Side-chain replacements in a minibinder against a D-alanyl-D-alanine carboxypeptidase

The target is the D-alanyl-D-alanine carboxypeptidase of Cbastvirus.

Target sequence: MTKFKLSKTSLNNIKDVRSDIIELVKRSLEKSEHDFGIPTDGGKRTAQQQNNLFHKRPKVTQLDGFKKKSYHQSGKAVDIFIYDEHGACWNCISKYKDVAKIMKAEFLLMKEEGKFKGENLEWGGDWTRFKDYPHFQIK

Starting binder sequence: QLPRIFDVELGPDYYYTFVAKPEADGFRFLFQAVRRRGDSVASASGQVFLPLPLDSSDEEIYQALKAFARSVDIEDFFPDR

A model of the two together, with the target as the first chain:
């Protein structure tokens, strides 16, 4: 395939995310050298969904969903996962970096088109204490 | 067509991501600057025009962007210096 598109499952997982972020993801996937999808819980979350993740072991988030809220709860965040020849790949760090590069470029192009005024794209791979390569958010 | 995108690193704590937009007399580059300070990460956006030939190679563009990055103080893009 010369262009990747979100699967039916990924479209369902992202459906309640902010519409301009959905557009950003779709544009980025079409231009990515790597196929990626949206995992279960990778889109908008309820407080209870976030709390359920907070209680997972090993720990996958520091945010309990009630006192400390995730950008996922307001529809301002999305997680991706890389597809490789074996299925979902969560440790393909170089591919996550490649996708982040495309995501940042498409974000900038969309800002030039008048979207995301006064906002910035933040990538979890840029974090220092708790890196989260799948994670993107608008702040 | 795939966008022409360039990452320019300034040590471990700063980098730019540039995306090229061709114009009649060169390229306009939209960019995001990223700064890591301890536990915090900040981003800022901007743009710059470089009067490069439209048939410039990726390596030629990358070298011009490195020269731009060295010619400015990246902290000037962040209001909380």
């Amino acid at each position: 395939m010369t262009k990747f598109k979100l699967s039916k499952t990924s479209l369902n997982n992202i459906k309640d995310v902010r519409s301009d972020i959905i557009e950003l993801v779709k544009r980025s996937l079409e231009k990515s050298e790597h196929d990626f999808g949206i995992p279960t819980d990778g889109g908008k979350r309820t407080a209870q969904q976030q709390n359920n993740l907070f209680h997972k072991r090993p720990k996958v988030t520091q945010l309990d969903g009630f006192k400390k809220k995730s950008y996922h709860q307001s529809g301002k965040a999305v997680d991706i996962f890389i597809y490789d020849e074996h299925g979902a790949c969560w440790n393909c760090i170089s591919k996550y970096k490649d996708v982040a590069k495309i995501m940042k470029a498409e974000f900038l192009l969309m800002k030039e088109e008048g979207k995301f005024k006064g906002e910035n794209l933040e990538w979890g791979g840029d974090w220092t204490r708790f890196k989260d390569y799948p994670h993107f958010q608008i702040k | 067509q795939l966008p022409r995108i360039f990452d320019v690193e300034l040590g471990p704590d700063y980098y730019y991501t540039f995306v090229a937009k061709p114009e009649a007399d060169g390229f306009r580059f939209l960019f995001q600057a990223v700064r890591r300070r301890g536990d915090s990460v900040a981003s800022a956006s901007g743009q710059v025009f470089l009067p490069l030939p439209l048939d410039s190679s990726d390596e030629e563009i990358y070298q011009a962007l490195k020269a731009f990055a060295r010619s400015v103080d990246i902290e000037d893009f962040f209001p909380d210096r």

Every structure and every effect on binding described here is a computer prediction, not a measurement.

The first round makes two replacements in the starting binder, which serves as the baseline: tyrosine in place of Lys21 and glycine in place of Phe31. Lys21, on the second strand, rests against the target's Leu109, while Phe31, on the third, only grazes the target's Leu108. The variant is a much poorer predicted binder. It has no reliable placement on the target, so its contacts cannot be read. Glycine in mid-strand may destabilize the sheet, or the tyrosine ring may fit badly beside Leu109. Neither replacement is kept.

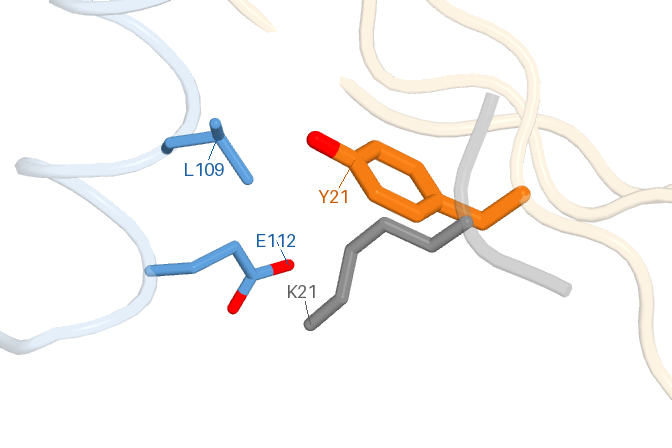
Tyrosine in place of the binder's Lys21 near target Leu109 and Glu112, with the old side chain gray, the new one orange and target residues blue. In every panel, a dashed line is a polar contact in that particular model; the description keeps to bonds found in a majority of the models.

The second round puts arginine in place of Thr17 and tyrosine in place of Leu30. Thr17, on the second strand, touches the target's Lys104, and Leu30, on the third, lies against target Leu108, Leu109 and Glu112. The modelled interface deteriorates sharply, and the baseline stands. Again no dependable pose emerges. Arginine would bring positive charge close to a lysine, and tyrosine could disturb the fit among the leucines; either might be responsible.

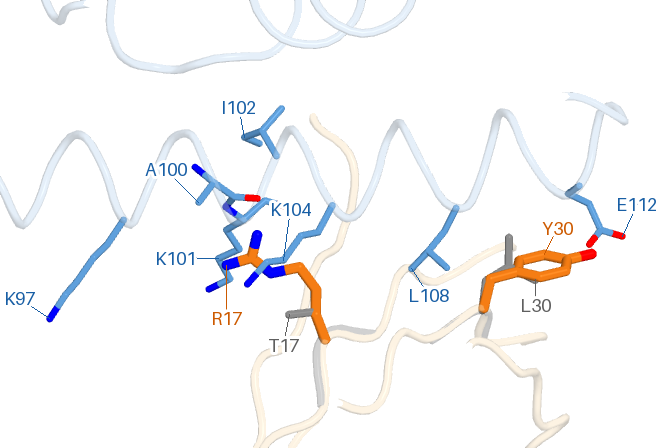
Arginine in place of Thr17 and tyrosine in place of Leu30, overlaid on the baseline pose, with target residues including Lys101, Lys104, Leu108 and Glu112.

Next comes arginine in place of Gln32, a third-strand residue that contacts the target's Leu108. This alone makes a far poorer predicted binder, and it is discarded. No trustworthy complex is available to explain why, but a long, positively charged side chain plausibly suits neither the hydrophobic Leu108 nor the target's nearby Lys104 and Lys111.

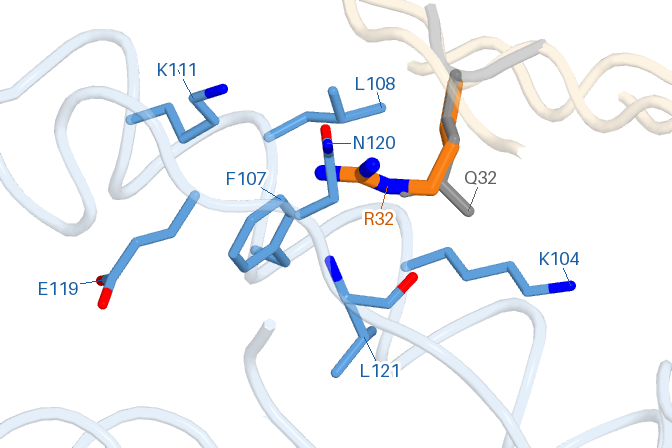
Arginine in place of Gln32, overlaid on the baseline pose, with target residues including Lys104, Phe107, Leu108 and Lys111.

Round four combines glutamate in place of Asp7 with serine in place of Gly38. Asp7, on the first strand, lies against the target's Lys101, and the loop residue Gly38 makes a backbone hydrogen bond to target Thr128. The modelled interface improves, and both replacements enter the baseline. Glu7 keeps the Lys101 contact and adds a salt bridge to target Lys104, presumably because it reaches one methylene further. The Ser38 backbone bonds to target Arg129 as well as Thr128, and the backbone of binder Arg37 also engages Thr128, although binder Asp39 loses its salt bridge to Arg129. Either the longer acid or the adjusted loop could account for the gain.

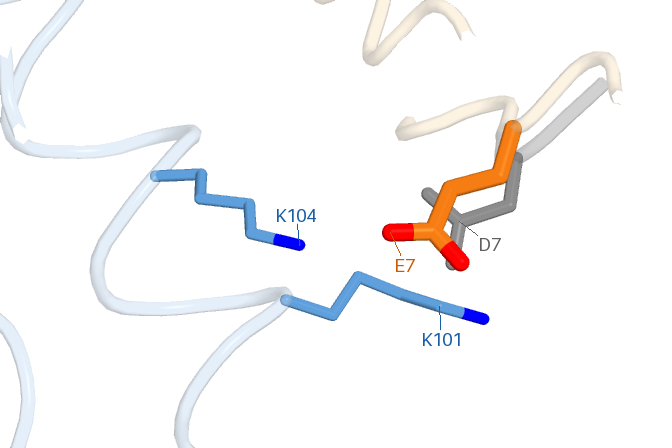
Glutamate in place of Asp7, with the target's Lys101 and Lys104.

Tyrosine in place of Leu2 follows, in the binder's N-terminal loop, where the leucine touches the target's Lys31. Predicted binding is essentially unchanged, so leucine stays. Tyr2 retains Lys31, reaches target Ile102 and Glu106, and hydrogen-bonds to the latter. Meanwhile binder Ile5 loses Ile102, and target Lys104 exchanges its contacts with binder Glu7 and Tyr15 for a hydrogen bond with Gln32. The gains and losses appear to cancel.

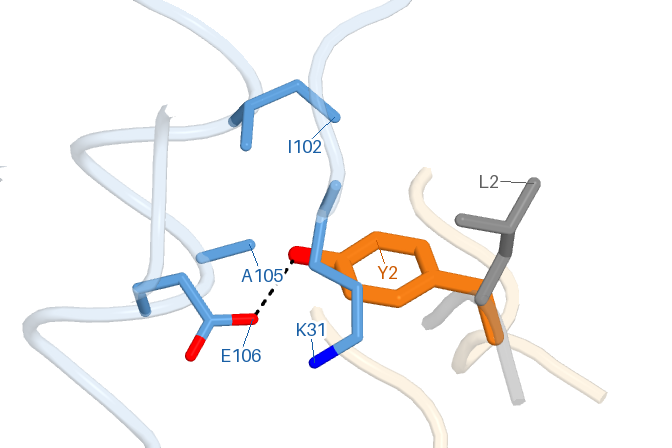
Tyrosine in place of Leu2, with the target's Lys31, Ile102, Ala105 and Glu106.

The sixth round introduces histidine in place of Pro3 and asparagine in place of Tyr15. Pro3, in the N-terminal loop, only brushes target Lys31, Ala105 and Glu106, whereas Tyr15, on the second strand, both packs against and hydrogen-bonds to target Lys104 and Asp126. The result is a much poorer predicted binder, and the pair is dropped. His3 finds target Leu109, but Asn15 hardly reaches either of the tyrosine's partners, and the salt bridge from binder Glu7 disappears. Asparagine is probably too short to link Lys104 and Asp126, though the histidine may share the blame.

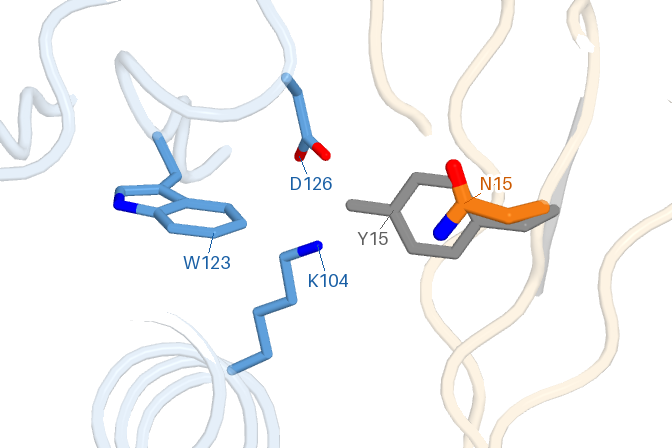
Asparagine in place of Tyr15, with the target's Lys104, Trp123 and Asp126.

Round seven tests glutamine in place of Ile5, a first-strand residue nestled against Lys101, Ile102 and Ala105 on a target helix. The modelled interface deteriorates severely, and isoleucine is retained. Gln5 hydrogen-bonds to the Lys101 backbone and still touches Ala105, but it loses Ile102. Further along the helix, binder Lys21 parts from Leu109 and binder Gln32 from Leu108. This patch seems to need a branched hydrophobic side chain, whose loss a hydrogen bond does not repay.

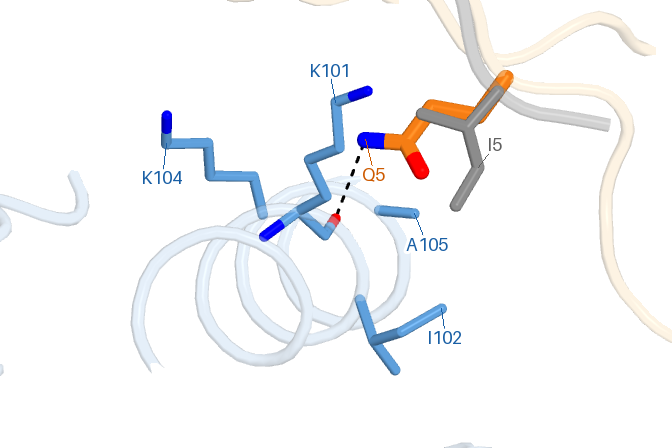
Glutamine in place of Ile5, with the target's Lys101, Ile102, Lys104 and Ala105.

The eighth round puts tyrosine in place of Gln32, which in this baseline touches target Leu108 and hydrogen-bonds to the backbone of target Leu121. The variant is a poorer predicted binder and is set aside. Tyr32 preserves the hydrogen bond and spreads over target Lys104, Phe107, Leu108 and Leu121. However, binder Glu7 and Tyr15 lose interactions with Lys104, binder Lys21 leaves Leu109, and binder Arg36 approaches the like charge of target Lys131. Together with the arginine result, this suggests that bulk at position 32 costs more around it than it gains locally.

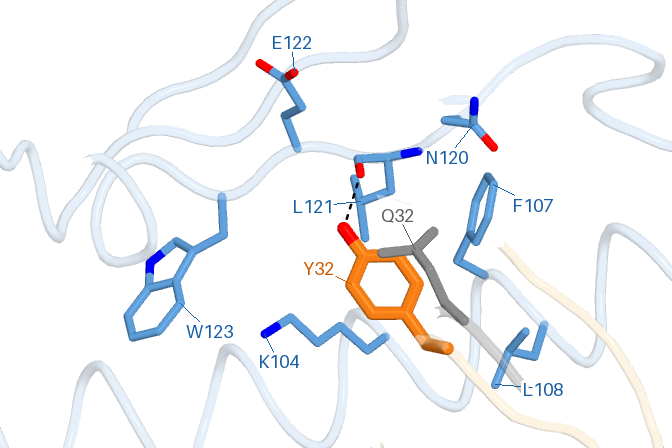
Tyrosine in place of Gln32, with target residues including Lys104, Phe107, Leu108 and Leu121.

Glutamine in place of Ile5 returns in round nine, accompanied by histidine in place of Arg36. Ile5 covers the patch around target Ile102, and Arg36, on the third strand, forms a salt bridge with target Asp126. This too is a far poorer predicted binder, and the baseline holds. The complex is too uncertain to yield contacts. A short, mostly neutral histidine is unlikely to reproduce the salt bridge, but the glutamine is damaging enough alone that the histidine cannot be judged.

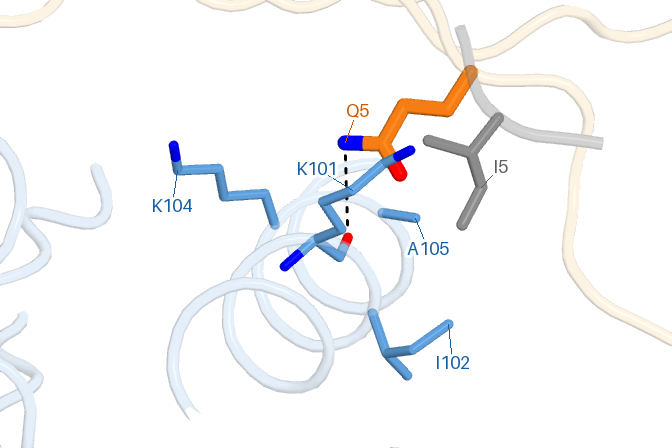
Glutamine in place of Ile5, shown beside target Lys101, Ile102, Lys104 and Ala105.

Round ten pairs asparagine in place of Glu7 with tyrosine in place of Arg36. The old residues form salt bridges to target Lys104 and Asp126, respectively. The modelled interface deteriorates greatly, and neither replacement is carried forward. Asn7 still touches target Lys101, and Tyr36 hydrogen-bonds to Asp126 and lies against target Thr128, but both salt bridges are gone, as is the backbone bond from binder Arg37 to Thr128. Neutral polar groups are apparently inadequate substitutes for charge at one or both sites.

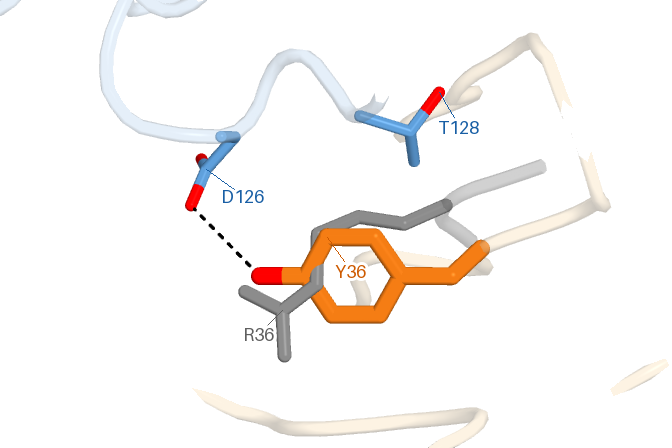
Tyrosine in place of Arg36, with the target's Asp126 and Thr128.

The eleventh round places lysine in place of Arg28, a third-strand residue with no consistent target contact. The variant is a better predicted binder and becomes the baseline. Lys28 forms a salt bridge with target Glu112. Since both side chains are positive, the advantage probably lies in how the slimmer lysine positions its charge. Target Lys104 also shifts to a hydrogen bond with binder Gln32 and gives up its salt bridge to Glu7, so that bridge seems dispensable.

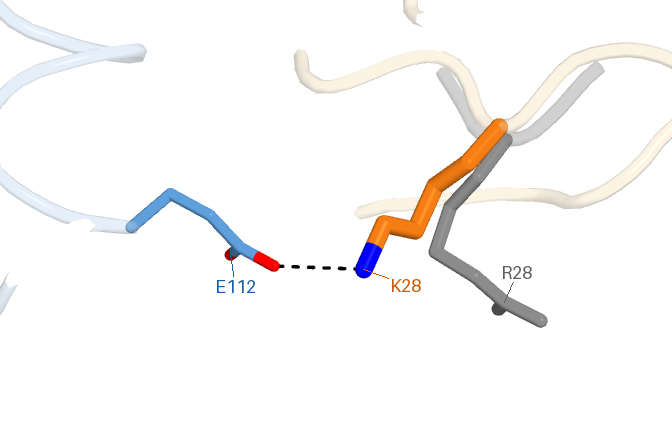
Lysine in place of Arg28, with the target's Glu112.

Round twelve brings tryptophan in place of Leu2 and leucine in place of Val19. Leu2 touches target Lys31, and Val19, on the second strand, sits against target Ala105 and Leu108. Here the modelled interface deteriorates, leaving the baseline as it is. Trp2 finds no stable partner, and Leu19 contacts target Leu109 instead of the valine's neighbours. Binder Ile5 also loses target Ile102. The longer leucine may not fit where valine does, although the tryptophan's effect cannot be separated out.

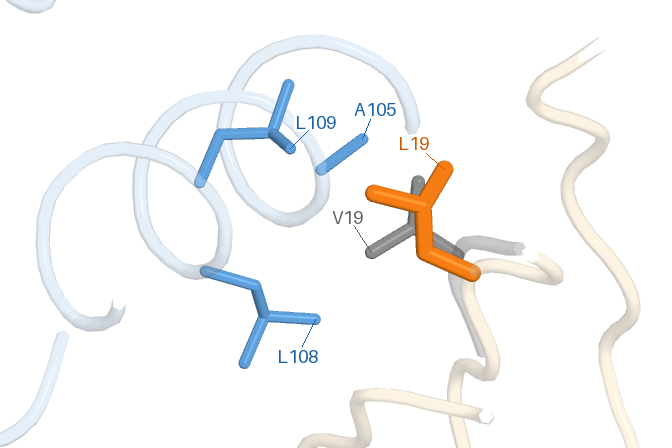
Leucine in place of Val19, with the target's Ala105, Leu108 and Leu109.

The thirteenth round has arginine in place of Lys28 and isoleucine in place of Val41. Lys28 pairs with target Glu112, and Val41, on the fourth strand, rests on target Asp126 and Trp127. The combination is a poorer predicted binder and is not adopted. Arg28 again lacks a lasting contact, while Ile41 keeps the valine's partners and adds target Glu122. Undoing the earlier gain at position 28 could explain the decline, with isoleucine failing to make up for it.

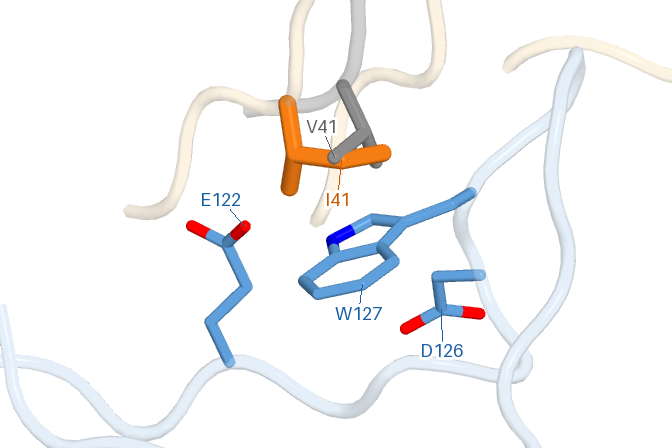
Isoleucine in place of Val41, with the target's Glu122, Asp126 and Trp127.

Alanine in place of Pro3 and isoleucine in place of Val34 come next. In this baseline Pro3 contacts target Lys31, and Val34, on the third strand, contacts target Asp126. A much poorer predicted binder results, and both are rejected. Ala3 makes no regular contact, Ile34 only skims target Lys104 and Asp126, and binder Gln32 loses its hold on Lys104. Alanine may be too small, or the extra carbon at 34 may disturb its neighbours; the contacts do not fully explain so large a decline.

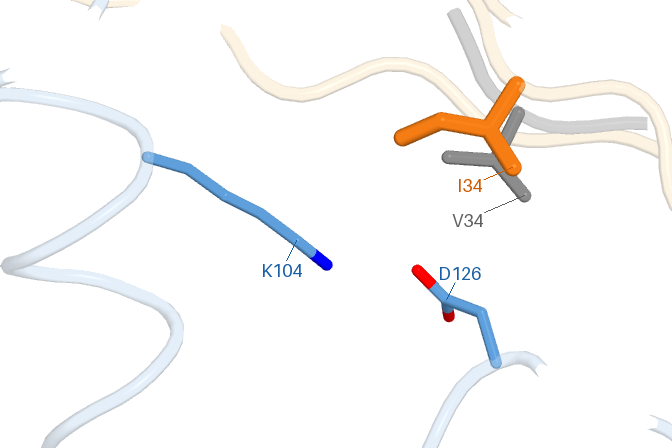
Isoleucine in place of Val34, with the target's Lys104 and Asp126.

Round fifteen uses asparagine in place of Leu30 and lysine in place of Arg37. Leu30 covers target Leu108, Leu109 and Glu112, and Arg37, on the third strand, bonds through its backbone to target Thr128. The modelled interface deteriorates steeply, so both old residues remain. Asn30 keeps Leu108 and hydrogen-bonds to Glu112 but loses Leu109, as does binder Lys21, and Lys37 drops out of contact. Both variants that alter Leu30 fare badly, consistent with a preference for an aliphatic side chain there, though neither isolates it.

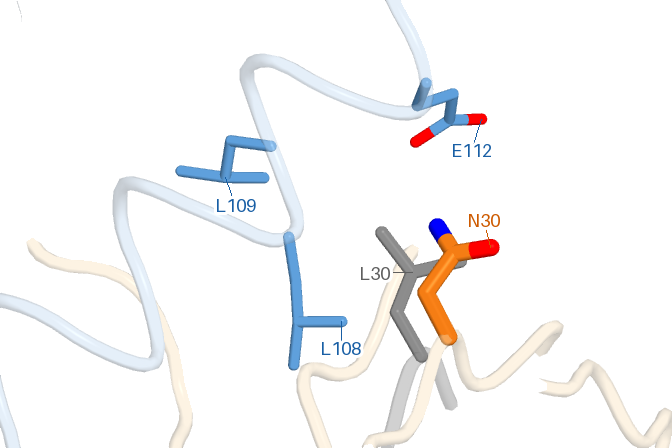
Asparagine in place of Leu30, with the target's Leu108, Leu109 and Glu112.

Round sixteen tries leucine in place of Pro3 and threonine in place of Ser45. Pro3 touches target Lys31, and Ser45, on the fourth strand, hydrogen-bonds to target Lys111. The modelled interface improves, and both are kept. Leu3 lies against Lys31 and extends to target Ile102 and Glu106, while Thr45 trades the hydrogen bond for contact with target Leu108. Binder Leu2 and Gln32 relinquish Lys31 and Leu108, respectively. Added nonpolar packing is the likely benefit, which would fit the poor showing of variants with histidine or alanine at position 3, but the credit cannot be divided.

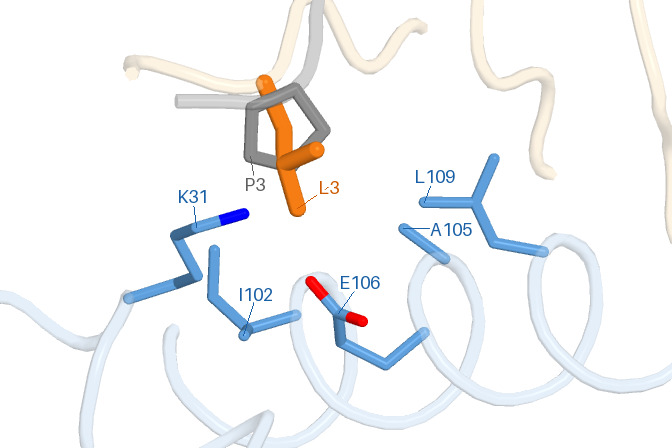
Leucine in place of Pro3, with the target's Lys31, Ile102, Ala105, Glu106 and Leu109.

This variant is the best design overall. It carries Leu3, Glu7, Lys28, Ser38 and Thr45, has a confidently modelled interface, and is a far better predicted binder than the starting design.

Final binder sequence: QLLRIFEVELGPDYYYTFVAKPEADGFKFLFQAVRRRSDSVASATGQVFLPLPLDSSDEEIYQALKAFARSVDIEDFFPDR

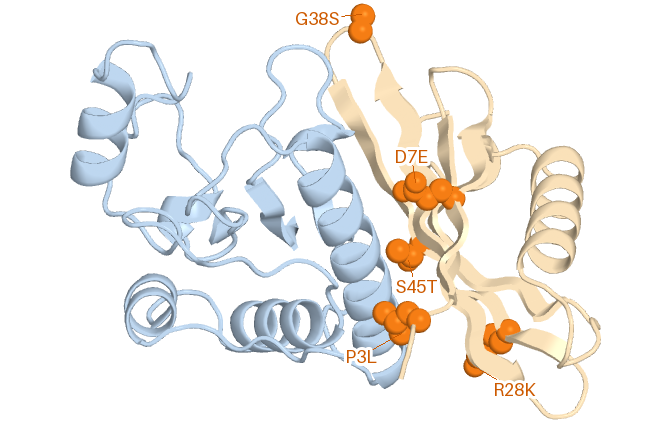
The whole final complex, with the target pale blue, the binder pale orange and side chains that differ from the start as orange spheres.

The predictions favor a binder that lays aliphatic side chains along the target helix bearing Ile102, Ala105, Leu108 and Leu109. The binder's Ile5 has the clearest support, with Leu3, Val19, Leu30 and the methyl-bearing Thr45 completing the surface. Around it, they favor well-placed charges: binder Lys28 opposite target Glu112, Arg36 opposite Asp126, and Glu7 near Lys101 and Lys104. Binder Tyr15 links target Lys104 and Asp126, a modestly sized, neutral Gln32 bonds to Lys104 and the Leu121 backbone, and the backbone at binder positions 37 and 38 holds target Thr128.

The predictions argue most directly against glutamine at binder position 5, arginine or tyrosine at 32, and arginine at 28. Less certainly, because the evidence comes from paired replacements, they discourage shortening Tyr15, neutralizing Glu7 and Arg36, enlarging Val19 or Val34, and making position 30 polar or aromatic. Extra contacts from a larger side chain are no sure gain on this target, especially when neighbouring residues lose theirs.